# A helical minibinder against an EthD domain-containing protein

The site on this EthD domain-containing protein from Chaetothyriales is chemically mixed. Aromatic and aliphatic side chains lie beside amides, a carboxylate and exposed backbone. Covering such a surface means displacing water, which pays off at nonpolar groups but costs energy wherever a polar group is left without a partner.

The target sequence is: MTFHVQVLYPNDEGAKFDLDYYVKTHMPLVVEKWSKYGLKGYNVTEYKPGPDGAKPKYSTSGTLIWDKPEDVQTAMGSGDDAAAIFGDIPNFSNVQPIILSGPIVDSK

The 63-residue starting binder is: NKNKRKRAYKIVKEALEEFGDDKKAVKKEVKKQMKEYLATLDDEKDKRVAKTYFQFAIKIFLQ

The binder meets the target with its first and third helices. All structures and binding effects here come from computation, with no experiment behind them. Each round modifies the best design so far and is compared with it. Substitutions are always in the binder, and the target's residues are identified as such.

## The first helix and the end of the third

Round 1 puts leucine in place of Lys2, glutamate in place of Lys6 and methionine in place of Phe61. Lys2 grazes the target's Asp80, Lys6 forms a salt bridge with it, and Phe61 rests on the target's Gln73 and Met76. Following these substitutions, the complex shows severely impaired predicted binding, and they are dropped. No reliable pose emerges. Glutamate could repel Asp80, but the three effects cannot be separated.

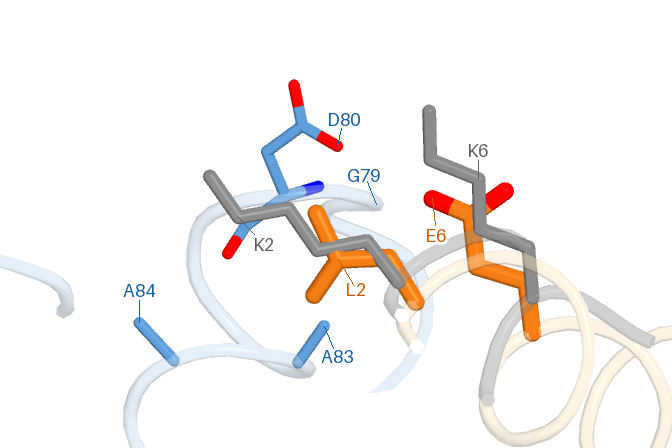
Positions 6 (lysine to glutamate) and 2 (lysine to leucine) near the target's Asp80 and Ala83, with old side chains gray, new ones orange and target residues blue. Here and below, any dashes link polar atoms that lie close in one sampled model; only those that persist from model to model count as bonds in the text.

Round 2 tries valine in place of Phe56 and leucine in place of Ile60. Phe56 lies against the target's Val5, Val72, Met76, Phe86 and Ile99, while Ile60 touches its Val72 and Gln73. Think of this pair as a major downgrade to predicted binding, and it is discarded. Again the binder finds no dependable placement. Valine may be too short to fill the space the ring occupied, though leucine could share the blame.

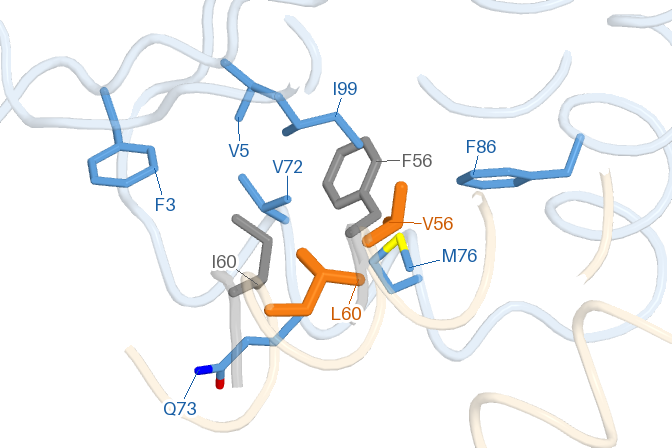
Leu60 and Val56, overlaid on the earlier pose, near the target's Val72, Gln73, Met76 and Phe86.

## The start of the third helix

Round 3 brings leucine in place of Arg48 and arginine in place of Lys51, which touch the target's Asn94 and Gln96 respectively. In this binder, the pair boosts predicted binding, and both are carried forward. Leu48 nestles against the target's Ile89, Pro90, Asn94, Val95 and Gln96, Arg51 hydrogen-bonds to Gln96, and the binder's Thr52 now reaches the target's Ile89. Leucine's wider coverage of nonpolar surface is a plausible cause, but neither substitution is tested alone.

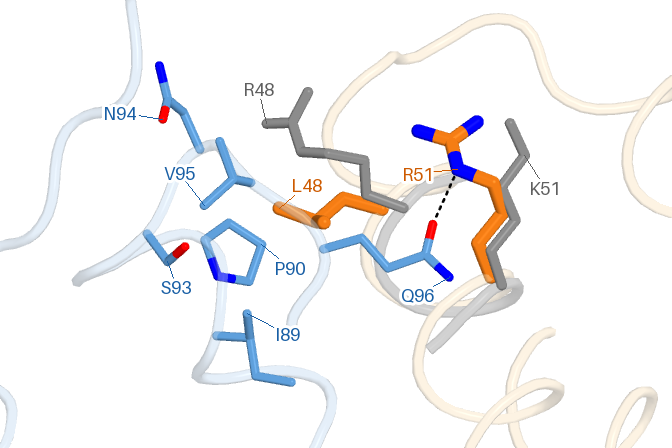
Leu48 and Arg51 beside the target's Ile89, Pro90, Asn94, Val95 and Gln96.

## Around the target's Met76 and Phe86

Round 4 introduces glutamate in place of Arg5, phenylalanine in place of Lys6 and aspartate in place of Tyr53. Arg5 lies on the target's Ala83 and Gly87, and Lys6 pairs with its Asp80. Tyr53 contacts the target's Met76 and Phe86 and hydrogen-bonds to the Met76 backbone. Following these changes, modelled binding is greatly impaired, and none is kept. Phe6 finds the target's Gly79, Ala82 and Ala83, but Glu5 makes no lasting contact and Asp53 only brushes Phe86. Carboxylates probably suit this nonpolar surface poorly.

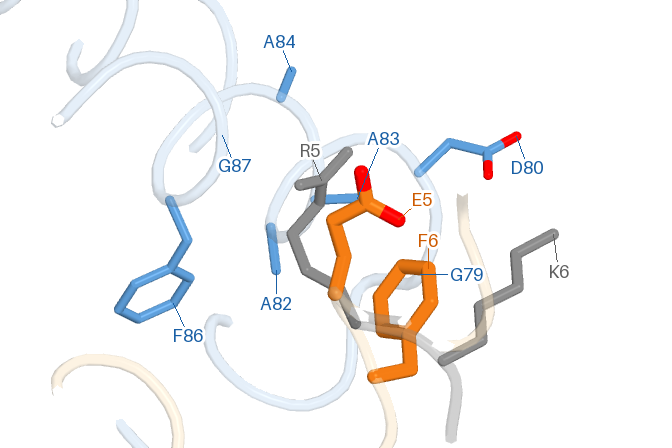
Phe6 and Glu5 near the target's Gly79, Asp80, Ala82 and Ala83.

Round 5 combines leucine in place of Lys45, which rests on the target's Pro90, with valine in place of Phe56, which contacts its Val5, Met76, Phe86 and Ile99. Think of these as a steep downgrade to computed binding; both are rejected. The pose is again uncertain. Val56 has now accompanied that result with two different partners, which makes its small size the leading suspect.

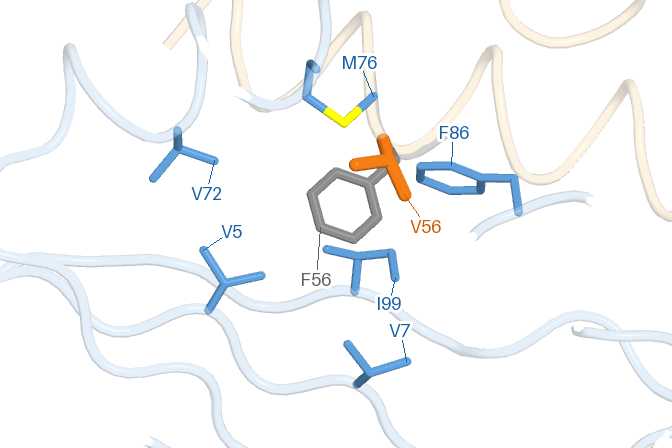
Val56, overlaid on the earlier pose, among the target's Val5, Met76, Phe86 and Ile99.

Round 6 uses threonine in place of Lys2, isoleucine in place of Val49 and methionine in place of Phe56. Lys2 skims the target's Asp80 and Ala83, Val49 sits on its Phe86, Gly87 and Pro90, and Phe56 occupies the same hydrophobic patch. In this binder, the set does not appreciably alter predicted binding and is not adopted. Thr2 and Ile49 keep their predecessors' neighbours. Met56 retains the target's Met76, Phe86 and Ile99 while trading its Val5 for Trp34, so a long, flexible side chain can apparently stand in for the ring.

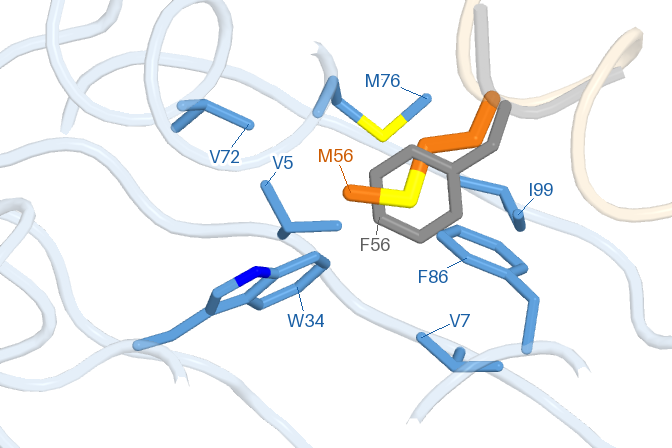
Methionine in place of Phe56, near the target's Trp34, Met76, Phe86 and Ile99.

Round 7 places arginine at Val49 and tryptophan at Phe56, the two residues just seen contacting the target's Phe86. Following this pair, the complex shows impaired predicted binding, so it is set aside. Arg49 hydrogen-bonds to the backbone of the target's Gly87 but loses Phe86. Trp56 extends to the target's Val7, Trp34 and Leu64. The extra contacts do not explain the decline; crowding by the indole or partial burial of arginine's charge might.

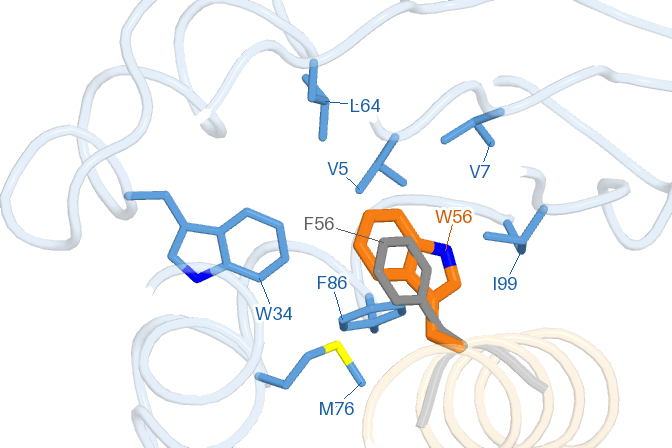
Trp56 among the target's Val5, Val7, Trp34, Leu64, Met76, Phe86 and Ile99.

Round 8 returns to threonine in place of Lys2 and methionine in place of Phe56, adding methionine in place of Lys6, the salt-bridge partner of the target's Asp80. Think of this combination as an upgrade to predicted binding, and all three stay. Met6 settles on the target's Gly79, while Thr2 and Met56 behave as in round 6. The salt bridge is evidently dispensable here, perhaps because water already satisfies those charges well. The comparison points toward Met6, although round 6 also differed in carrying Ile49.

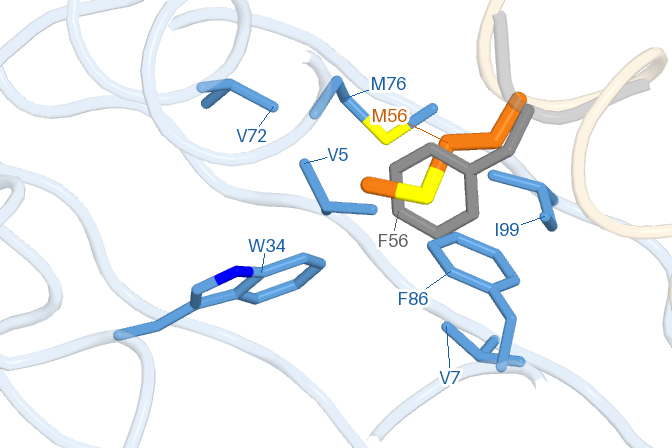
Met56 with the target's Val5, Trp34, Met76, Phe86 and Ile99.

## The edges of the interface

Round 9 puts aspartate in place of Tyr9, arginine in place of Leu48 and aspartate in place of Gln63. Tyr9 covers the target's Gly77, Leu48 spans its Ile89, Pro90 and Asn94 to Gln96, and Gln63 has no stable partner. In this binder, the changes reduce expected binding and are abandoned. Arg48 holds only the target's Asn94 and Val95, Asp9 barely reaches the surface, and Asp63 stays unengaged. This fits a preference for leucine at 48, though losing the tyrosine may also matter.

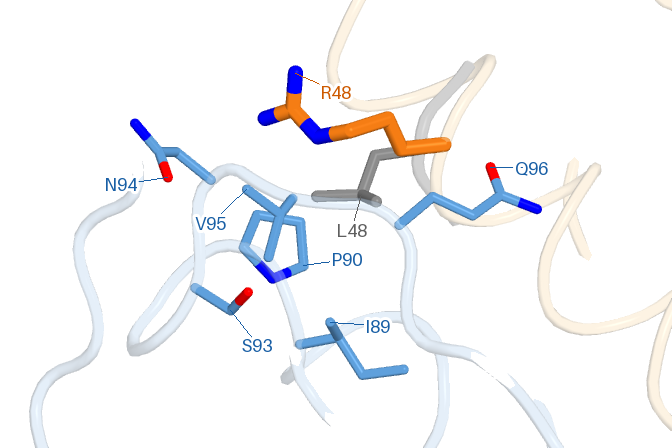
Arginine in place of Leu48, near the target's Ile89, Pro90, Asn94 and Val95.

Round 10 makes one substitution, isoleucine in place of Arg5, which lies on the target's Ala83 and Gly87. Following it, the complex shows improved predicted binding, and Ile5 is retained. It packs against the target's Ala82, Ala83 and Phe86. The binder's Thr2 gains a hydrogen bond to the target's Asp80, while its Lys59 loses touch with the target's Ile99. Here the credit is unambiguous, and the likely reason is that methyl groups and an aromatic ring suit a branched hydrocarbon better than a charge.

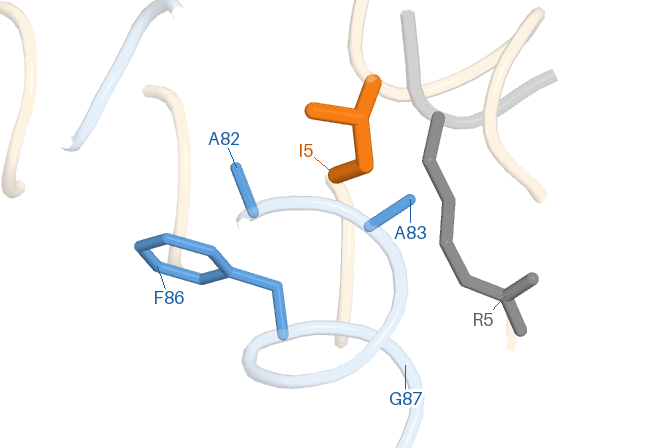
Isoleucine in place of Arg5, beside the target's Ala82, Ala83, Phe86 and Gly87.

## The middle of the third helix and positions off the interface

Round 11 tests phenylalanine in place of Tyr53, removing the hydroxyl that bonds to the backbone of the target's Met76. Think of it as neutral for predicted binding, and tyrosine stays. The ring still contacts the target's Met76 and Phe86, and the binder's Tyr9 and Ile60 now touch Met76 too. The hydrogen bond seems to add little, or the new packing offsets its loss.

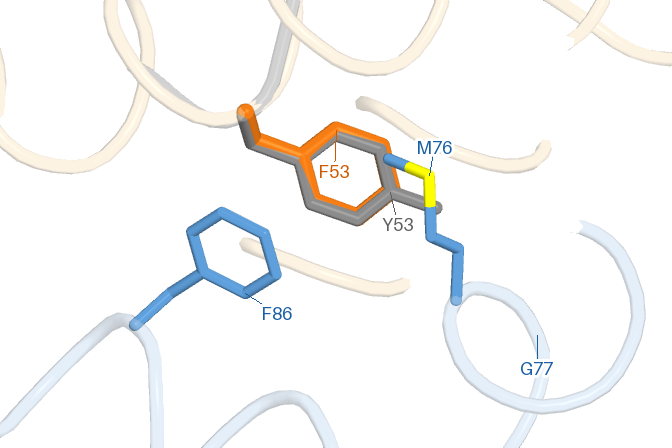
Phenylalanine in place of Tyr53, beside the target's Met76, Gly77 and Phe86.

Round 12 tries lysine in place of Met34, a second-helix residue with no persistent target contact. In this binder, it leaves computed binding essentially unaltered and is not kept. Lysine makes no steady contact either, which probably explains the indifference.

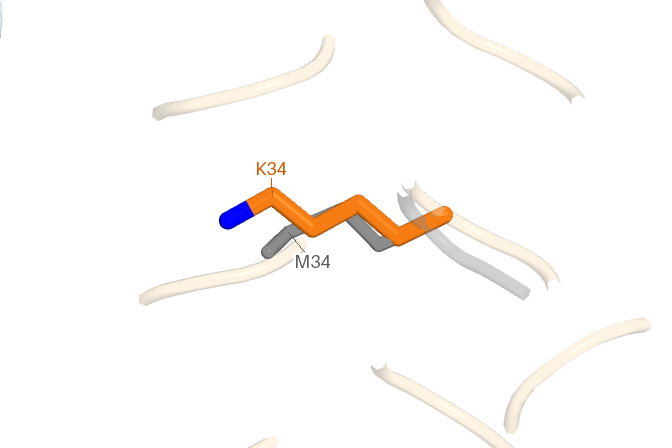
Lysine in place of the binder's Met34, with no target residue close enough to draw.

Round 13 combines valine in place of Leu16, isoleucine in place of Thr52 and phenylalanine in place of Tyr53. Leu16 is off the interface, Thr52 touches the target's Phe86, Ile89 and Pro97, and Tyr53 lies on its Met76 and Phe86. Following these substitutions, predicted binding is about unchanged, so the best design so far stands. Ile52 adds the target's Gln96, but the binder's Leu48 loses the target's Ile89 and Pro90. Gains and losses may cancel.

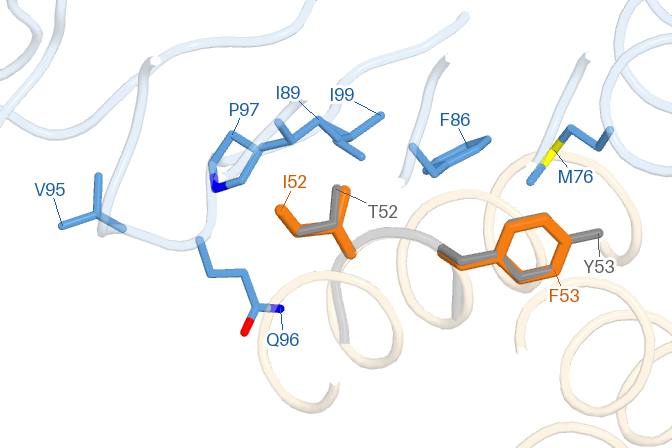
Ile52 and Phe53 near the target's Met76, Phe86, Ile89, Gln96 and Pro97.

Round 14 repeats the substitutions at Thr52 and Tyr53 with serine in place of Thr40, which lies off the interface. Think of this set as neutral for modelled binding; it is not taken up. Ser40 remains out of contact, and the same trade between Ile52 and Leu48 appears.

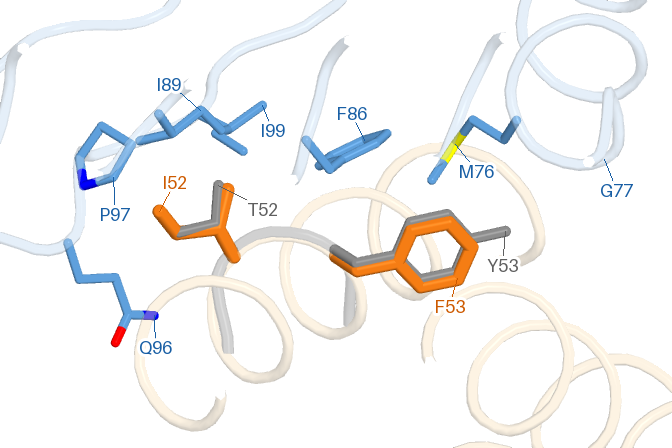
Ile52 and Phe53 with the target's Met76, Gly77, Phe86, Ile89 and Pro97.

Round 15 joins isoleucine in place of Thr52 with methionine in place of Arg7 and threonine in place of Lys59. Arg7 has no regular target partner, and Lys59 skims the target's Ile99 and Ser101. In this binder, the three barely alter predicted binding and are left behind. Met7 and Thr59 add no contacts. Leu48 again gives up the target's Ile89 and Pro90, this time with Tyr53 intact, suggesting that the bulkier Ile52 nudges it away.

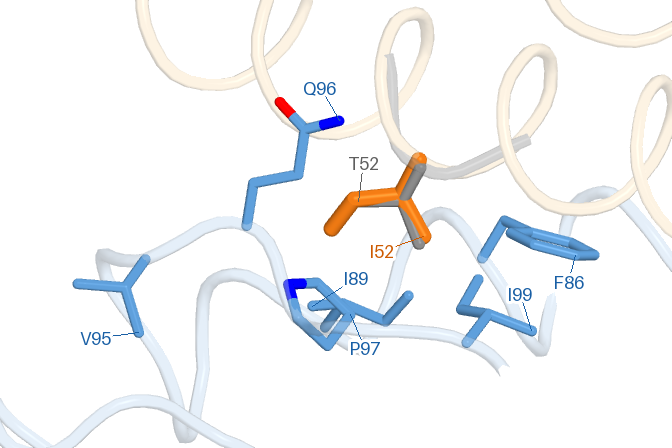
Isoleucine in place of Thr52, near the target's Phe86, Ile89, Gln96 and Pro97.

## The aromatic residues of the third helix

Round 16 introduces isoleucine in place of Tyr53, threonine in place of Phe61 and isoleucine in place of Gln63. Both rings contact the target's Met76, and Gln63 now touches its Phe3. Following these changes, the complex shows sharply impaired predicted binding, and they are discarded. Ile53 keeps only the target's Phe86, Thr61 and Ile63 disengage, and the binder's Ile5 and Met56 lose the target's Phe86 and Trp34 respectively. Removing both rings from Met76 probably loosens the interface, though no single substitution can be blamed.

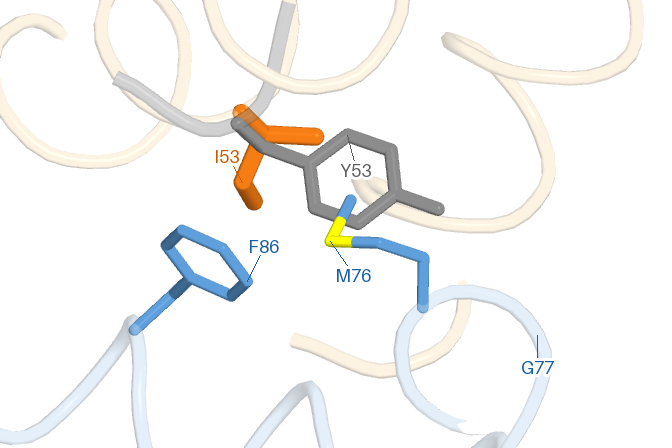
Isoleucine in place of Tyr53, near the target's Met76, Gly77 and Phe86.

## What the target asks of a binder

The best design overall comes from round 10 and carries Thr2, Ile5, Met6, Leu48, Arg51 and Met56. It has a confidently modelled interface and is predicted to bind far better than the start.

Its sequence is: NTNKIMRAYKIVKEALEEFGDDKKAVKKEVKKQMKEYLATLDDEKDKLVARTYFQMAIKIFLQ

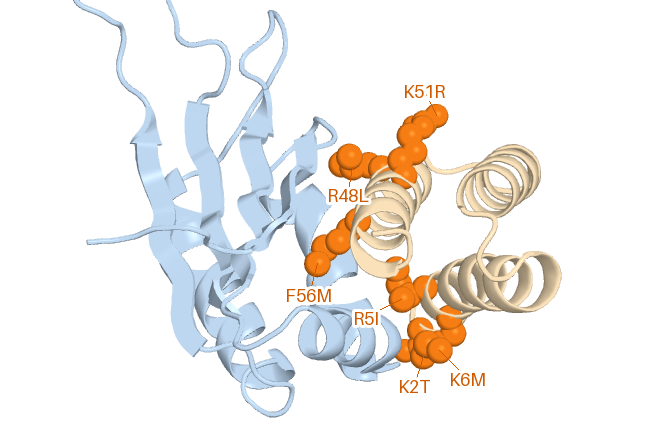
The final complex, with the target pale blue, the binder pale orange and side chains that differ from the start as orange spheres.

The predictions favor a hydrophobic centre built around the target's Met76 and Phe86. Binder position 56 suits a long nonpolar side chain, methionine or phenylalanine, and 53 suits an aromatic ring, with the hydroxyl optional. Ile60 and Phe61 cover the region around the target's Gln73 and are best retained, although neither was changed alone.

On the flanks, the clearest predicted gain is isoleucine at binder position 5. Leucine at 48 and methionine at 6 also appear in improved designs, each with companion substitutions. Valine at 49 and threonine at 52 suffice, while Thr2 and Gln55 supply hydrogen bonds to the target's Asp80 and strand backbone respectively.

The predictions argue against valine at 56, against stripping the rings from 53 and 61, and more tentatively against acidic residues at 5, 6, 9 or 53 and the pairing of Arg49 with Trp56. They favor well-fitted nonpolar packing over simply adding bulk or hydrogen bonds.